Nanobody variants against the chaperone NapD

The target is the chaperone NapD from Alphaproteobacteria.

Target sequence: MLNICGCLVHTMPEMTDSVIAAINEIEGGEVHAQEDGRIVVTVEDTETQRASEQIMDMHQIPGVLTVTLTYHHFEEMGASAPNLDQPTH

Starting nanobody sequence: EVQLVESGGGLVQPGGSLTLSCAASGSTFGIIAMAWYRQAPGKKRELVAGINIGGYGYYMDSVKGRFTISRDNAKNSVYLQMNSLRAEDTAVYYCAAYQLTDSLTEYWGQGTLVTVSS

Predicted structure:
């Protein structure tokens, strides 16, 4: 199973650099951009940690105000993909 | 608008304790975190402790184990329990609140003075 989540991490602006460093220590996490205390992050399942667990861990990083899920992609190996994450439901 | 009112500052001897309080009022919907900063004479304002919507607290290294941040969700209030106070903790302590609507807005209180002196 492959599960990828896009997140917007809101952080205290003065703590942006330390929060980015902590996110980069998360095995499935990747920082893509930052501006004005907003950090664009993706997380994906790893062998040891599900993306949802990584999202919960980001809430515990010092300086993080909240984490908002902005994108979710779920892929099953060898199964048909129903209409997932469509905004018009 | 959000208004923040700090209280609980005062004069205390080294090793003593104080509890600071900060109450948010006004348009408080969407406050996602609150924090304490301090500014000593001749120094820049620095983060002391913060607490987010999930209830996770964080602290600067010099106050870990001595200070505890907490919040009362019903009152939109945050508290800072300060134990084992030292002369270096002398500062004006400011409450900050972070409100997320279309964008993130930062609000500040007027500050409360803490003096740790023999």
């Amino acid at each position: 199973m492959l599960n990828i989540c896009g997140c917007l991490v809101h952080t205290m602006p003065e703590m942006t650099d330390s929060v980015i460093a902590a996110i980069n220590e998360i095995e499935g996490g990747e920082v893509h951009a930052q501006e004005d205390g907003r950090i664009v992050v993706t997380v994906e399942d790893t062998e040891t940690q599900r993306a949802s667990e990584q999202i919960m861990d980001m809430h515990q990083i010092p300086g993080v105000l909240t984490v908002t899920l902005t994108y979710h992609h779920f892929e099953e190996m060898g199964a048909s993909a129903p209409n997932l994450d469509q905004p018009t439901h | 608008e959000v208004q923040l009112v700090e209280s609980g500052g005062g004069l205390v001897q080294p090793g003593g304790s104080l509890t600071l309080s900060c109450a948010a009022s006004g348009s408080t919907f969407g406050i996602i975190a609150m924090a304490w900063y301090r500014q000593a004479p001749g120094k820049k304002r620095e983060l002391v402790a913060g607490i987010n919507i999930g209830g996770y607290g964080y602290y600067m290294d010099s106050v870990k184990g001595r200070f505890t941040i907490s919040r009362d969700n019903a009152k939109n209030s945050v508290y800072l329990q300060m134990n084992s106070l030292r002369a270096e903790d002398t500062a004006v302590y400011y409450c900050a609140a972070y409100q997320l609507t279309d964008s993130l807005t930062e609000y500040w209180g007027q500050g409360t003075l803490v003096t740790v002196s023999s």

Every structure and every effect on binding described here is a computed prediction rather than a measurement.

The first design carries p.Tyr98Gln, which trades an aromatic ring in the binder's CDR3 for a flexible amide. The starting nanobody cannot be placed reliably on NapD, so Tyr98 has no assignable partners. The predicted grip on the target loosens. The variant's placement is also uncertain, leaving no structural explanation, and the starting sequence remains the working design.

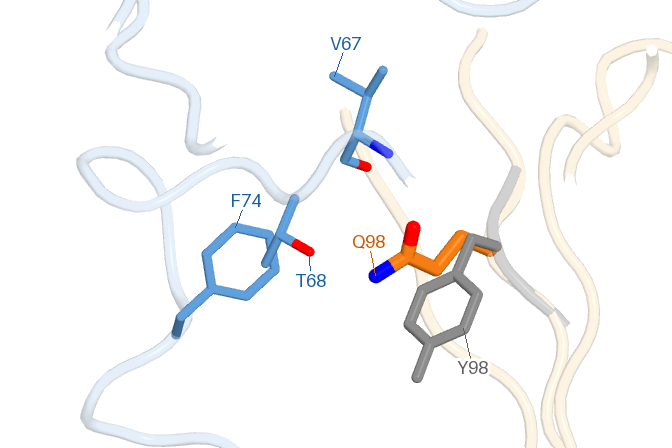
The p.Tyr98Gln site, with the old binder laid onto the new pose, shows the old side chain in gray, the new one in orange and target Val67, Thr68 and Phe74 in blue. Here and below, any dashes link polar atoms that lie close in one sampled model; the discussion ignores those that don't recur across predictions.

In CDR2, p.Gly50Glu puts a charged side chain in place of a glycine whose surroundings on the target are unknown. This variant is predicted to bind less tightly than the working design. Its pose is unreliable, so I can only suggest that the position lacks room for glutamate or a partner for its charge.

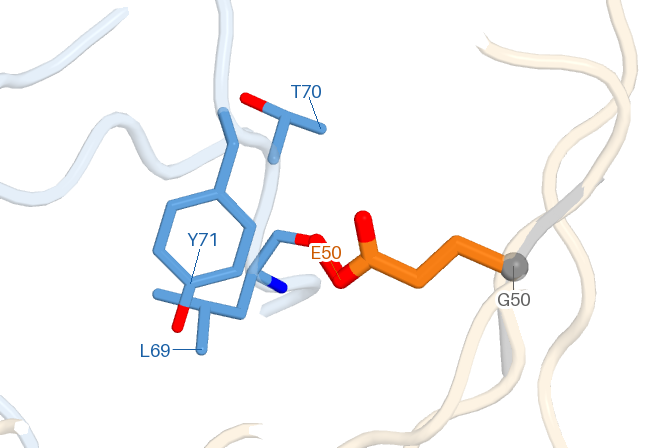
An overlay shows p.Gly50Glu with target Leu69, Thr70 and Tyr71.

The substitution p.Ala33Ile enlarges a CDR1 methyl group, again without defined contacts, into a branched hydrocarbon. The change hurts modelled binding. No trustworthy interface emerges, although a preference for a small residue here would fit the result.

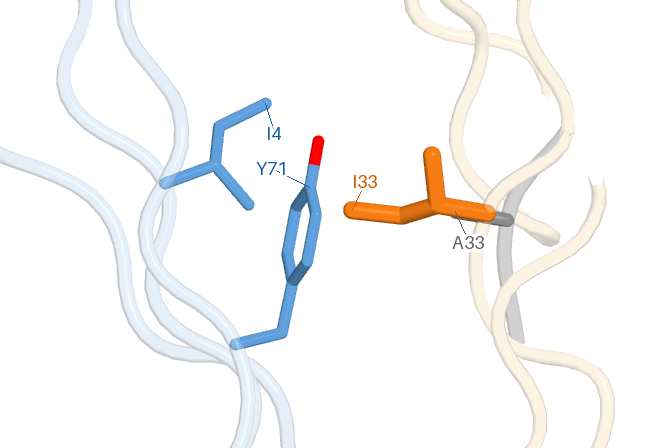
An overlay shows p.Ala33Ile with target Ile4 and Tyr71.

With p.Leu100Val, a CDR3 leucine that has no assigned partner becomes shorter and branches closer to the backbone. Predicted binding worsens. The complex is still poorly defined, so a loss of hydrophobic reach is only a possible cause.

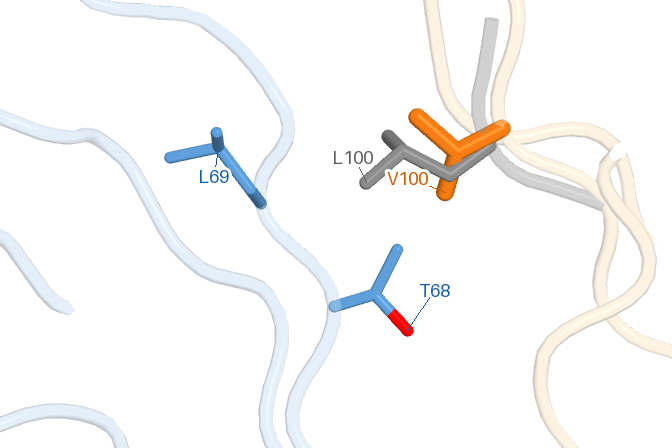
An overlay shows p.Leu100Val with target Thr68 and Leu69.

Back in CDR1, p.Ile32Trp replaces an isoleucine of uncertain contacts with a broad indole ring. The computed interaction is undermined. The ring may be too large for this position, but there is no dependable pose in which to check that.

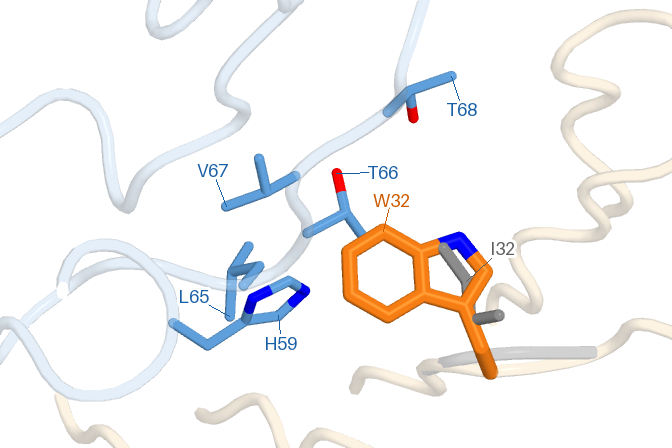
An overlay shows p.Ile32Trp with target His59, Leu65, Thr66, Val67 and Thr68.

The substitution p.Leu100Gly removes the CDR3 leucine's side chain altogether, its partners still unresolved. Introducing it decreases the expected affinity, and the binder again finds no clear placement. Valine and glycine both fall short of leucine, which suggests that side-chain length matters here. Glycine may also make the loop more costly to order.

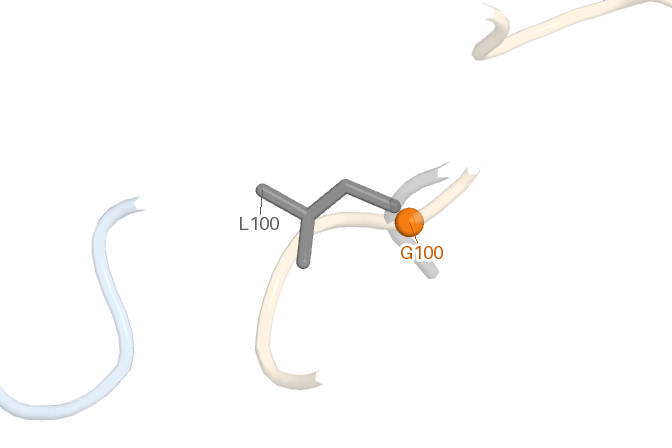
An overlay shows p.Leu100Gly, with no target residue close enough to draw.

Next, p.Ile32Val shortens the CDR1 isoleucine, whose contacts are undefined, by one carbon while keeping its beta branch. The predicted grip tightens. The nanobody now takes up a well-defined position, with its Val32 resting against Thr66 on a strand of the target. Threonine offers a methyl group as well as a hydroxyl, and a compact nonpolar residue probably fits against it more comfortably than a larger one. This variant becomes the working design.

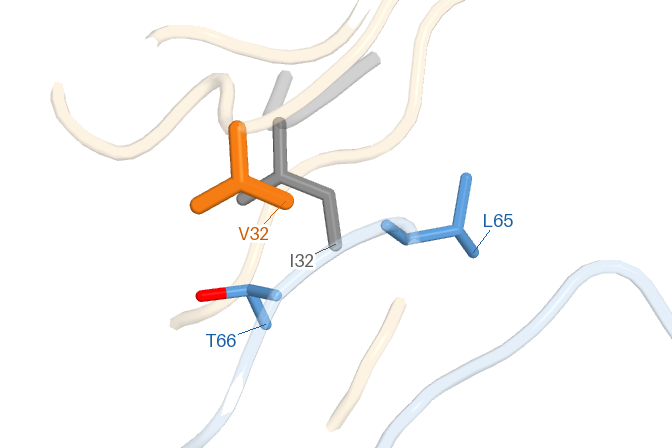
The p.Ile32Val site is shown with target Leu65 and Thr66.

One residue along, p.Ala33Leu enlarges the binder alanine that sits against target Leu65. The variant is predicted to bind far less tightly than the working design, and it can no longer be placed with confidence. Since isoleucine also fares poorly here, I infer that CDR1 approaches the target strand too closely to accept a large side chain, even a hydrophobic one facing a leucine.

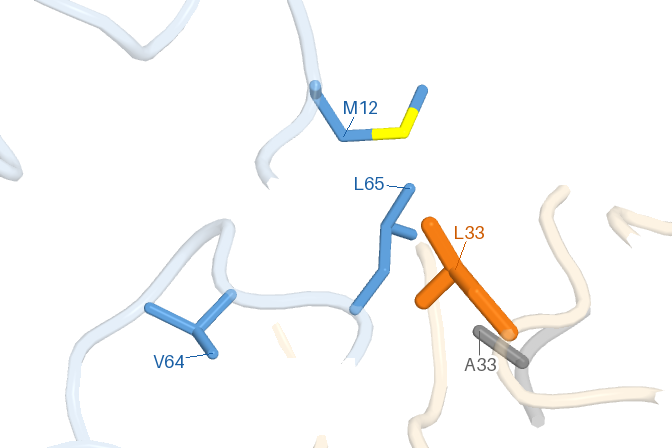
An overlay shows p.Ala33Leu with target Met12, Val64 and Leu65.

In CDR3, p.Leu104Val shortens a leucine that only grazes target His10 and Leu65. The change hurts predicted binding. Val104 makes fuller contact with His10, while elsewhere binder Met60 parts from target Met15. That exchange does not clearly explain the decline, and the working design keeps Leu104.

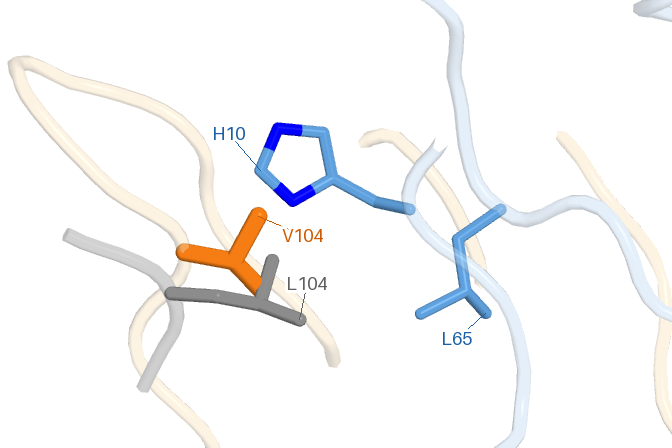
The p.Leu104Val site is shown with target His10 and Leu65.

The substitution p.Tyr98Arg brings a positive charge to CDR3, where the tyrosine now lies against target Met12 and Leu65. Modelled binding worsens sharply, and the pose becomes unreliable. Both target residues are nonpolar, so they probably suit an aromatic ring while offering a guanidinium group nothing in return for the water it must shed.

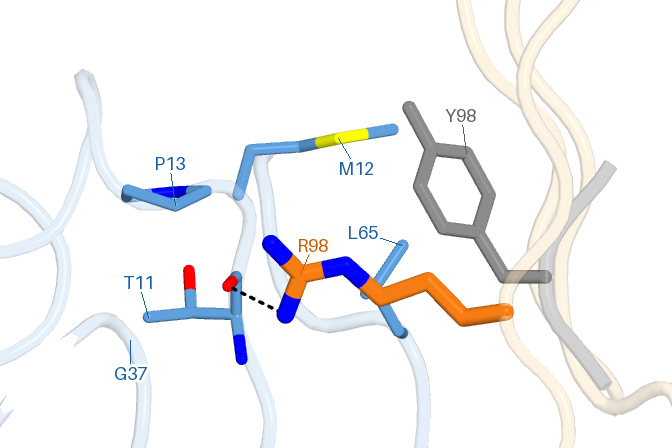
The p.Tyr98Arg site is shown with target Thr11, Met12, Pro13, Gly37 and Leu65.

In CDR2, p.Tyr56Ile replaces a tyrosine touching target Gln60 with a smaller aliphatic residue. The predicted interaction is reinforced. Ile56 retains Gln60 and also meets Pro62 in the adjoining target loop, whose nonpolar ring is a natural partner for isoleucine. Elsewhere, binder Leu47, Leu100 and Leu104 settle against target Glu14, Thr68 and His10, respectively, while binder Met60 leaves target Met15. The benefit may therefore come from a better seating of the whole nanobody as well as from local packing. Ile56 joins Val32 in the working design.

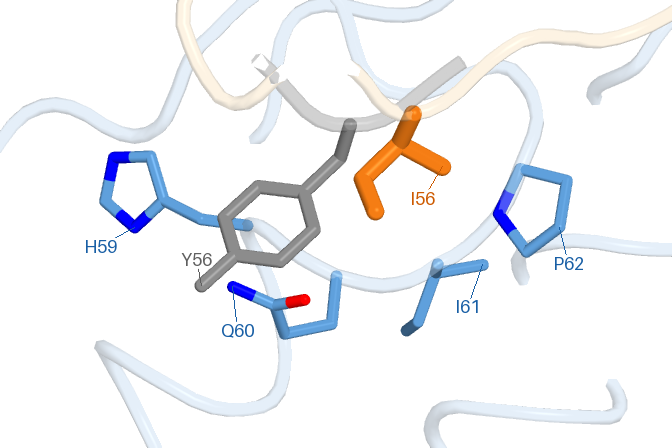
The p.Tyr56Ile site is shown with target His59, Gln60, Ile61 and Pro62.

With p.Val32Ser, the CDR1 residue resting on target Thr66 becomes smaller and polar. The expected affinity falls steeply, and no convincing placement remains. Serine could in principle hydrogen-bond to threonine, but the position seems to need nonpolar packing. Set beside isoleucine and tryptophan, the result suggests a narrow preference for valine's size and character.

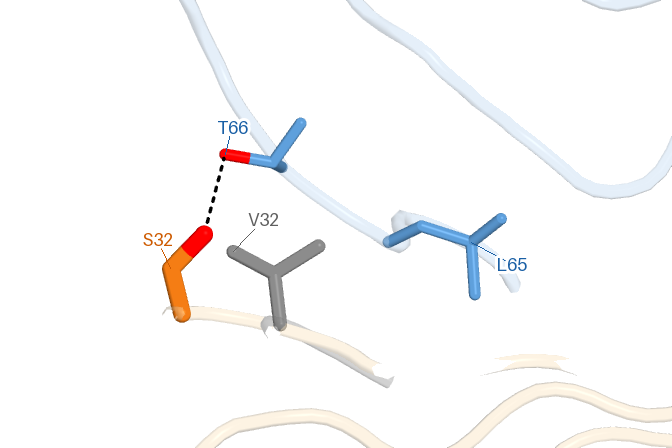
The p.Val32Ser site is shown with target Leu65 and Thr66.

The substitution p.Asn52Trp alters a CDR2 asparagine that hydrogen-bonds to the target backbone at His59 and Val64. The computed grip loosens greatly, and the binder's position becomes uncertain. A short amide can both donate and accept hydrogen bonds close to a main chain. Tryptophan cannot reproduce that geometry and is much bulkier, so lost bonds and crowding could both contribute.

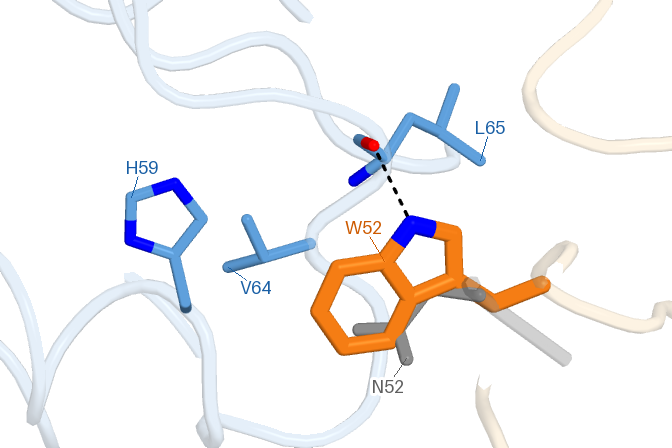
The p.Asn52Trp site is shown with target His59, Val64 and Leu65.

Also in CDR2, p.Tyr58Ala removes a ring that contacts target Met12, Met15, Pro62 and Gly63. This variant is predicted to bind far more tightly than the working design. Ala58 keeps only the contact with Pro62, so the contacts alone do not account for the gain. My reading is that the tyrosine is wedged into too little space, and that a methyl group lets the surfaces meet with less strain. A side chain can touch a broad patch of the target without fitting it well. Ala58 is carried forward with Val32 and Ile56.

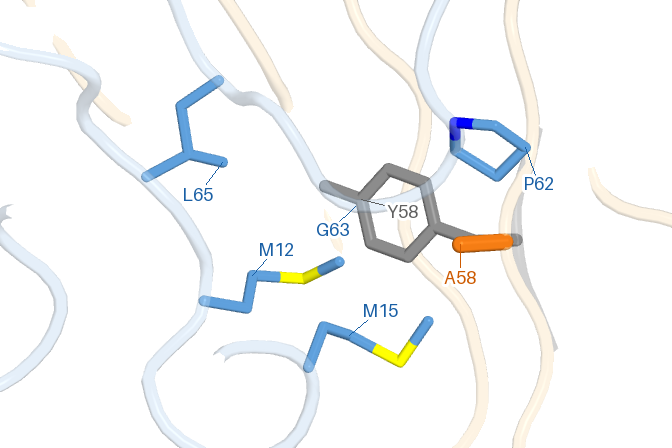
The p.Tyr58Ala site is shown with target Met12, Met15, Pro62, Gly63 and Leu65.

The substitution p.Tyr98Phe takes the hydroxyl off the CDR3 ring, which in this working design leans on target Leu65. The change is about neutral for predicted binding. Phe98 holds the same contact, suggesting that the ring is what matters. A hydrogen bond between binder framework Tyr37 and target Glu14 disappears without an evident net cost. The working design retains Tyr98.

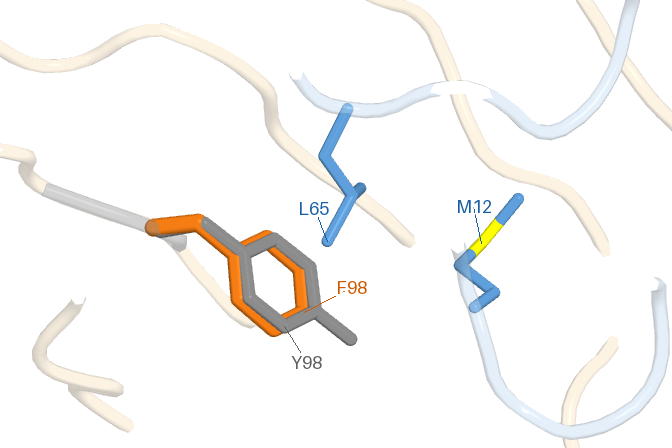
The p.Tyr98Phe site is shown with target Met12 and Leu65.

With p.Leu104Glu, a carboxylate replaces the CDR3 leucine now lying against target His10. Computed binding worsens. This happens although Glu104 hydrogen-bonds to His10 and forms a salt bridge with target Arg38. Binder Val32 and Asn52 also gain contact with target Leu65, while binder Leu100 moves from target Thr68 to His10. The new polar pairs may not repay the cost of desolvating the charge, or the shift of Leu100 may be unfavorable. As valine is also inferior here, leucine's length and nonpolar character may both count, and it stays.

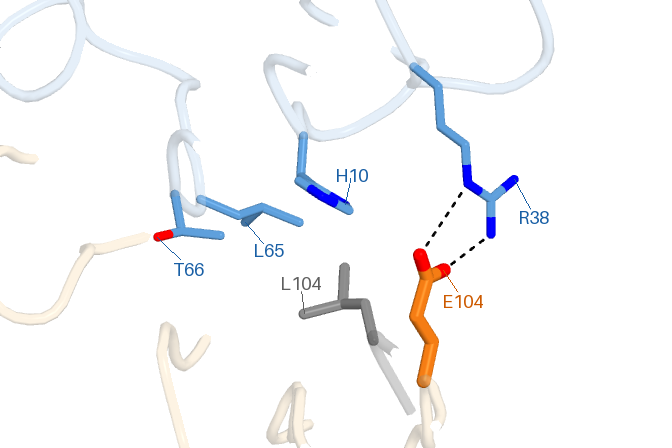
The p.Leu104Glu site is shown with target His10, Arg38, Leu65 and Thr66.

The substitution p.Tyr98Glu exchanges the CDR3 ring on target Leu65 for an acidic side chain. The modelled interaction is severely undermined, and the complex loses its defined arrangement. Glutamine, arginine and glutamate all do worse than tyrosine, whereas phenylalanine roughly matches it. That pattern points to a need for a nonpolar ring surface, which neither charge can replace.

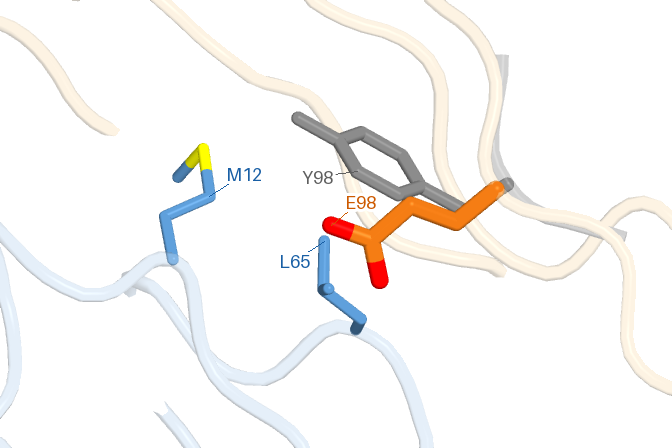
An overlay shows p.Tyr98Glu with target Met12 and Leu65.

In CDR1, p.Val32Ile restores the starting residue where valine contacts target Thr66, this time with Ile56 and Ala58 present in the binder. Introducing it lowers the predicted affinity. Ile32 reaches target Leu65 as well as Thr66, but binder Leu100 loses target Thr68. The extra carbon may nudge the binder against the strand enough to disturb CDR3. Valine is thus preferred to isoleucine in both backgrounds and is kept.

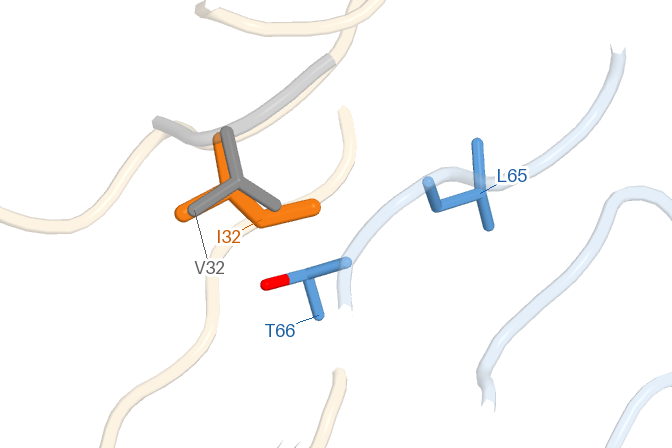
The p.Val32Ile site is shown with target Leu65 and Thr66.

The best design of the series combines p.Ile32Val, p.Tyr56Ile and p.Tyr58Ala. It is predicted to bind far better than the starting nanobody, and its interface is modelled with confidence.

Final sequence: EVQLVESGGGLVQPGGSLTLSCAASGSTFGIVAMAWYRQAPGKKRELVAGINIGGIGAYMDSVKGRFTISRDNAKNSVYLQMNSLRAEDTAVYYCAAYQLTDSLTEYWGQGTLVTVSS

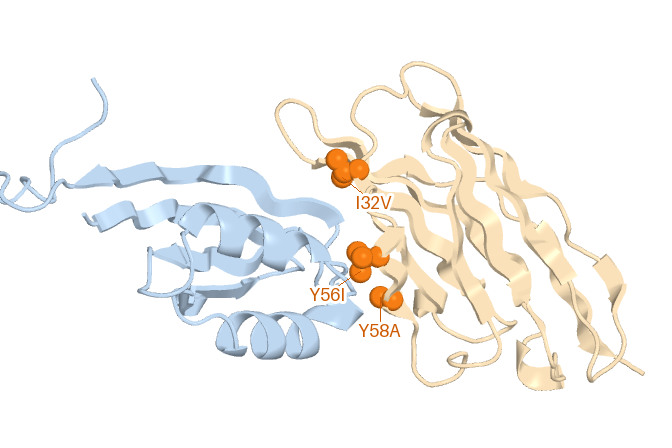
The whole final complex shows the target in pale blue, the binder in pale orange and the side chains that differ from the start as orange spheres.

Against NapD, the predictions favor a mostly nonpolar surface fitted closely to the target strand bearing Leu65, Thr66 and Thr68. In the binder's CDR1, that means valine at 32 against Thr66 and alanine at 33 against Leu65. In CDR3, it means tyrosine or phenylalanine at 98, also on Leu65, and leucines at 100 and 104 to reach target Thr68 and His10.

Around target Pro62, the predictions favor a compact CDR2. Binder Asn52 bonds to the target backbone at His59 and Val64, Ile56 covers Gln60 and Pro62, and Ala58 sits against the proline. The binder's framework adds Leu47 against target Met12, Glu14 and Met15, and Tyr37 bonded to Glu14, although neither position is varied here and that hydrogen bond appears dispensable.

The predictions disfavor extra bulk at binder positions 32, 33 and 52, tyrosine at 56 and especially 58, and shorter side chains at 100 and 104. They also disfavor serine at 32, an amide or a charge at 98, and glutamate at 50 or 104, even though Glu104 makes a salt bridge. On this surface, a side chain of suitable size and polarity is expected to serve better than one that simply makes more contacts.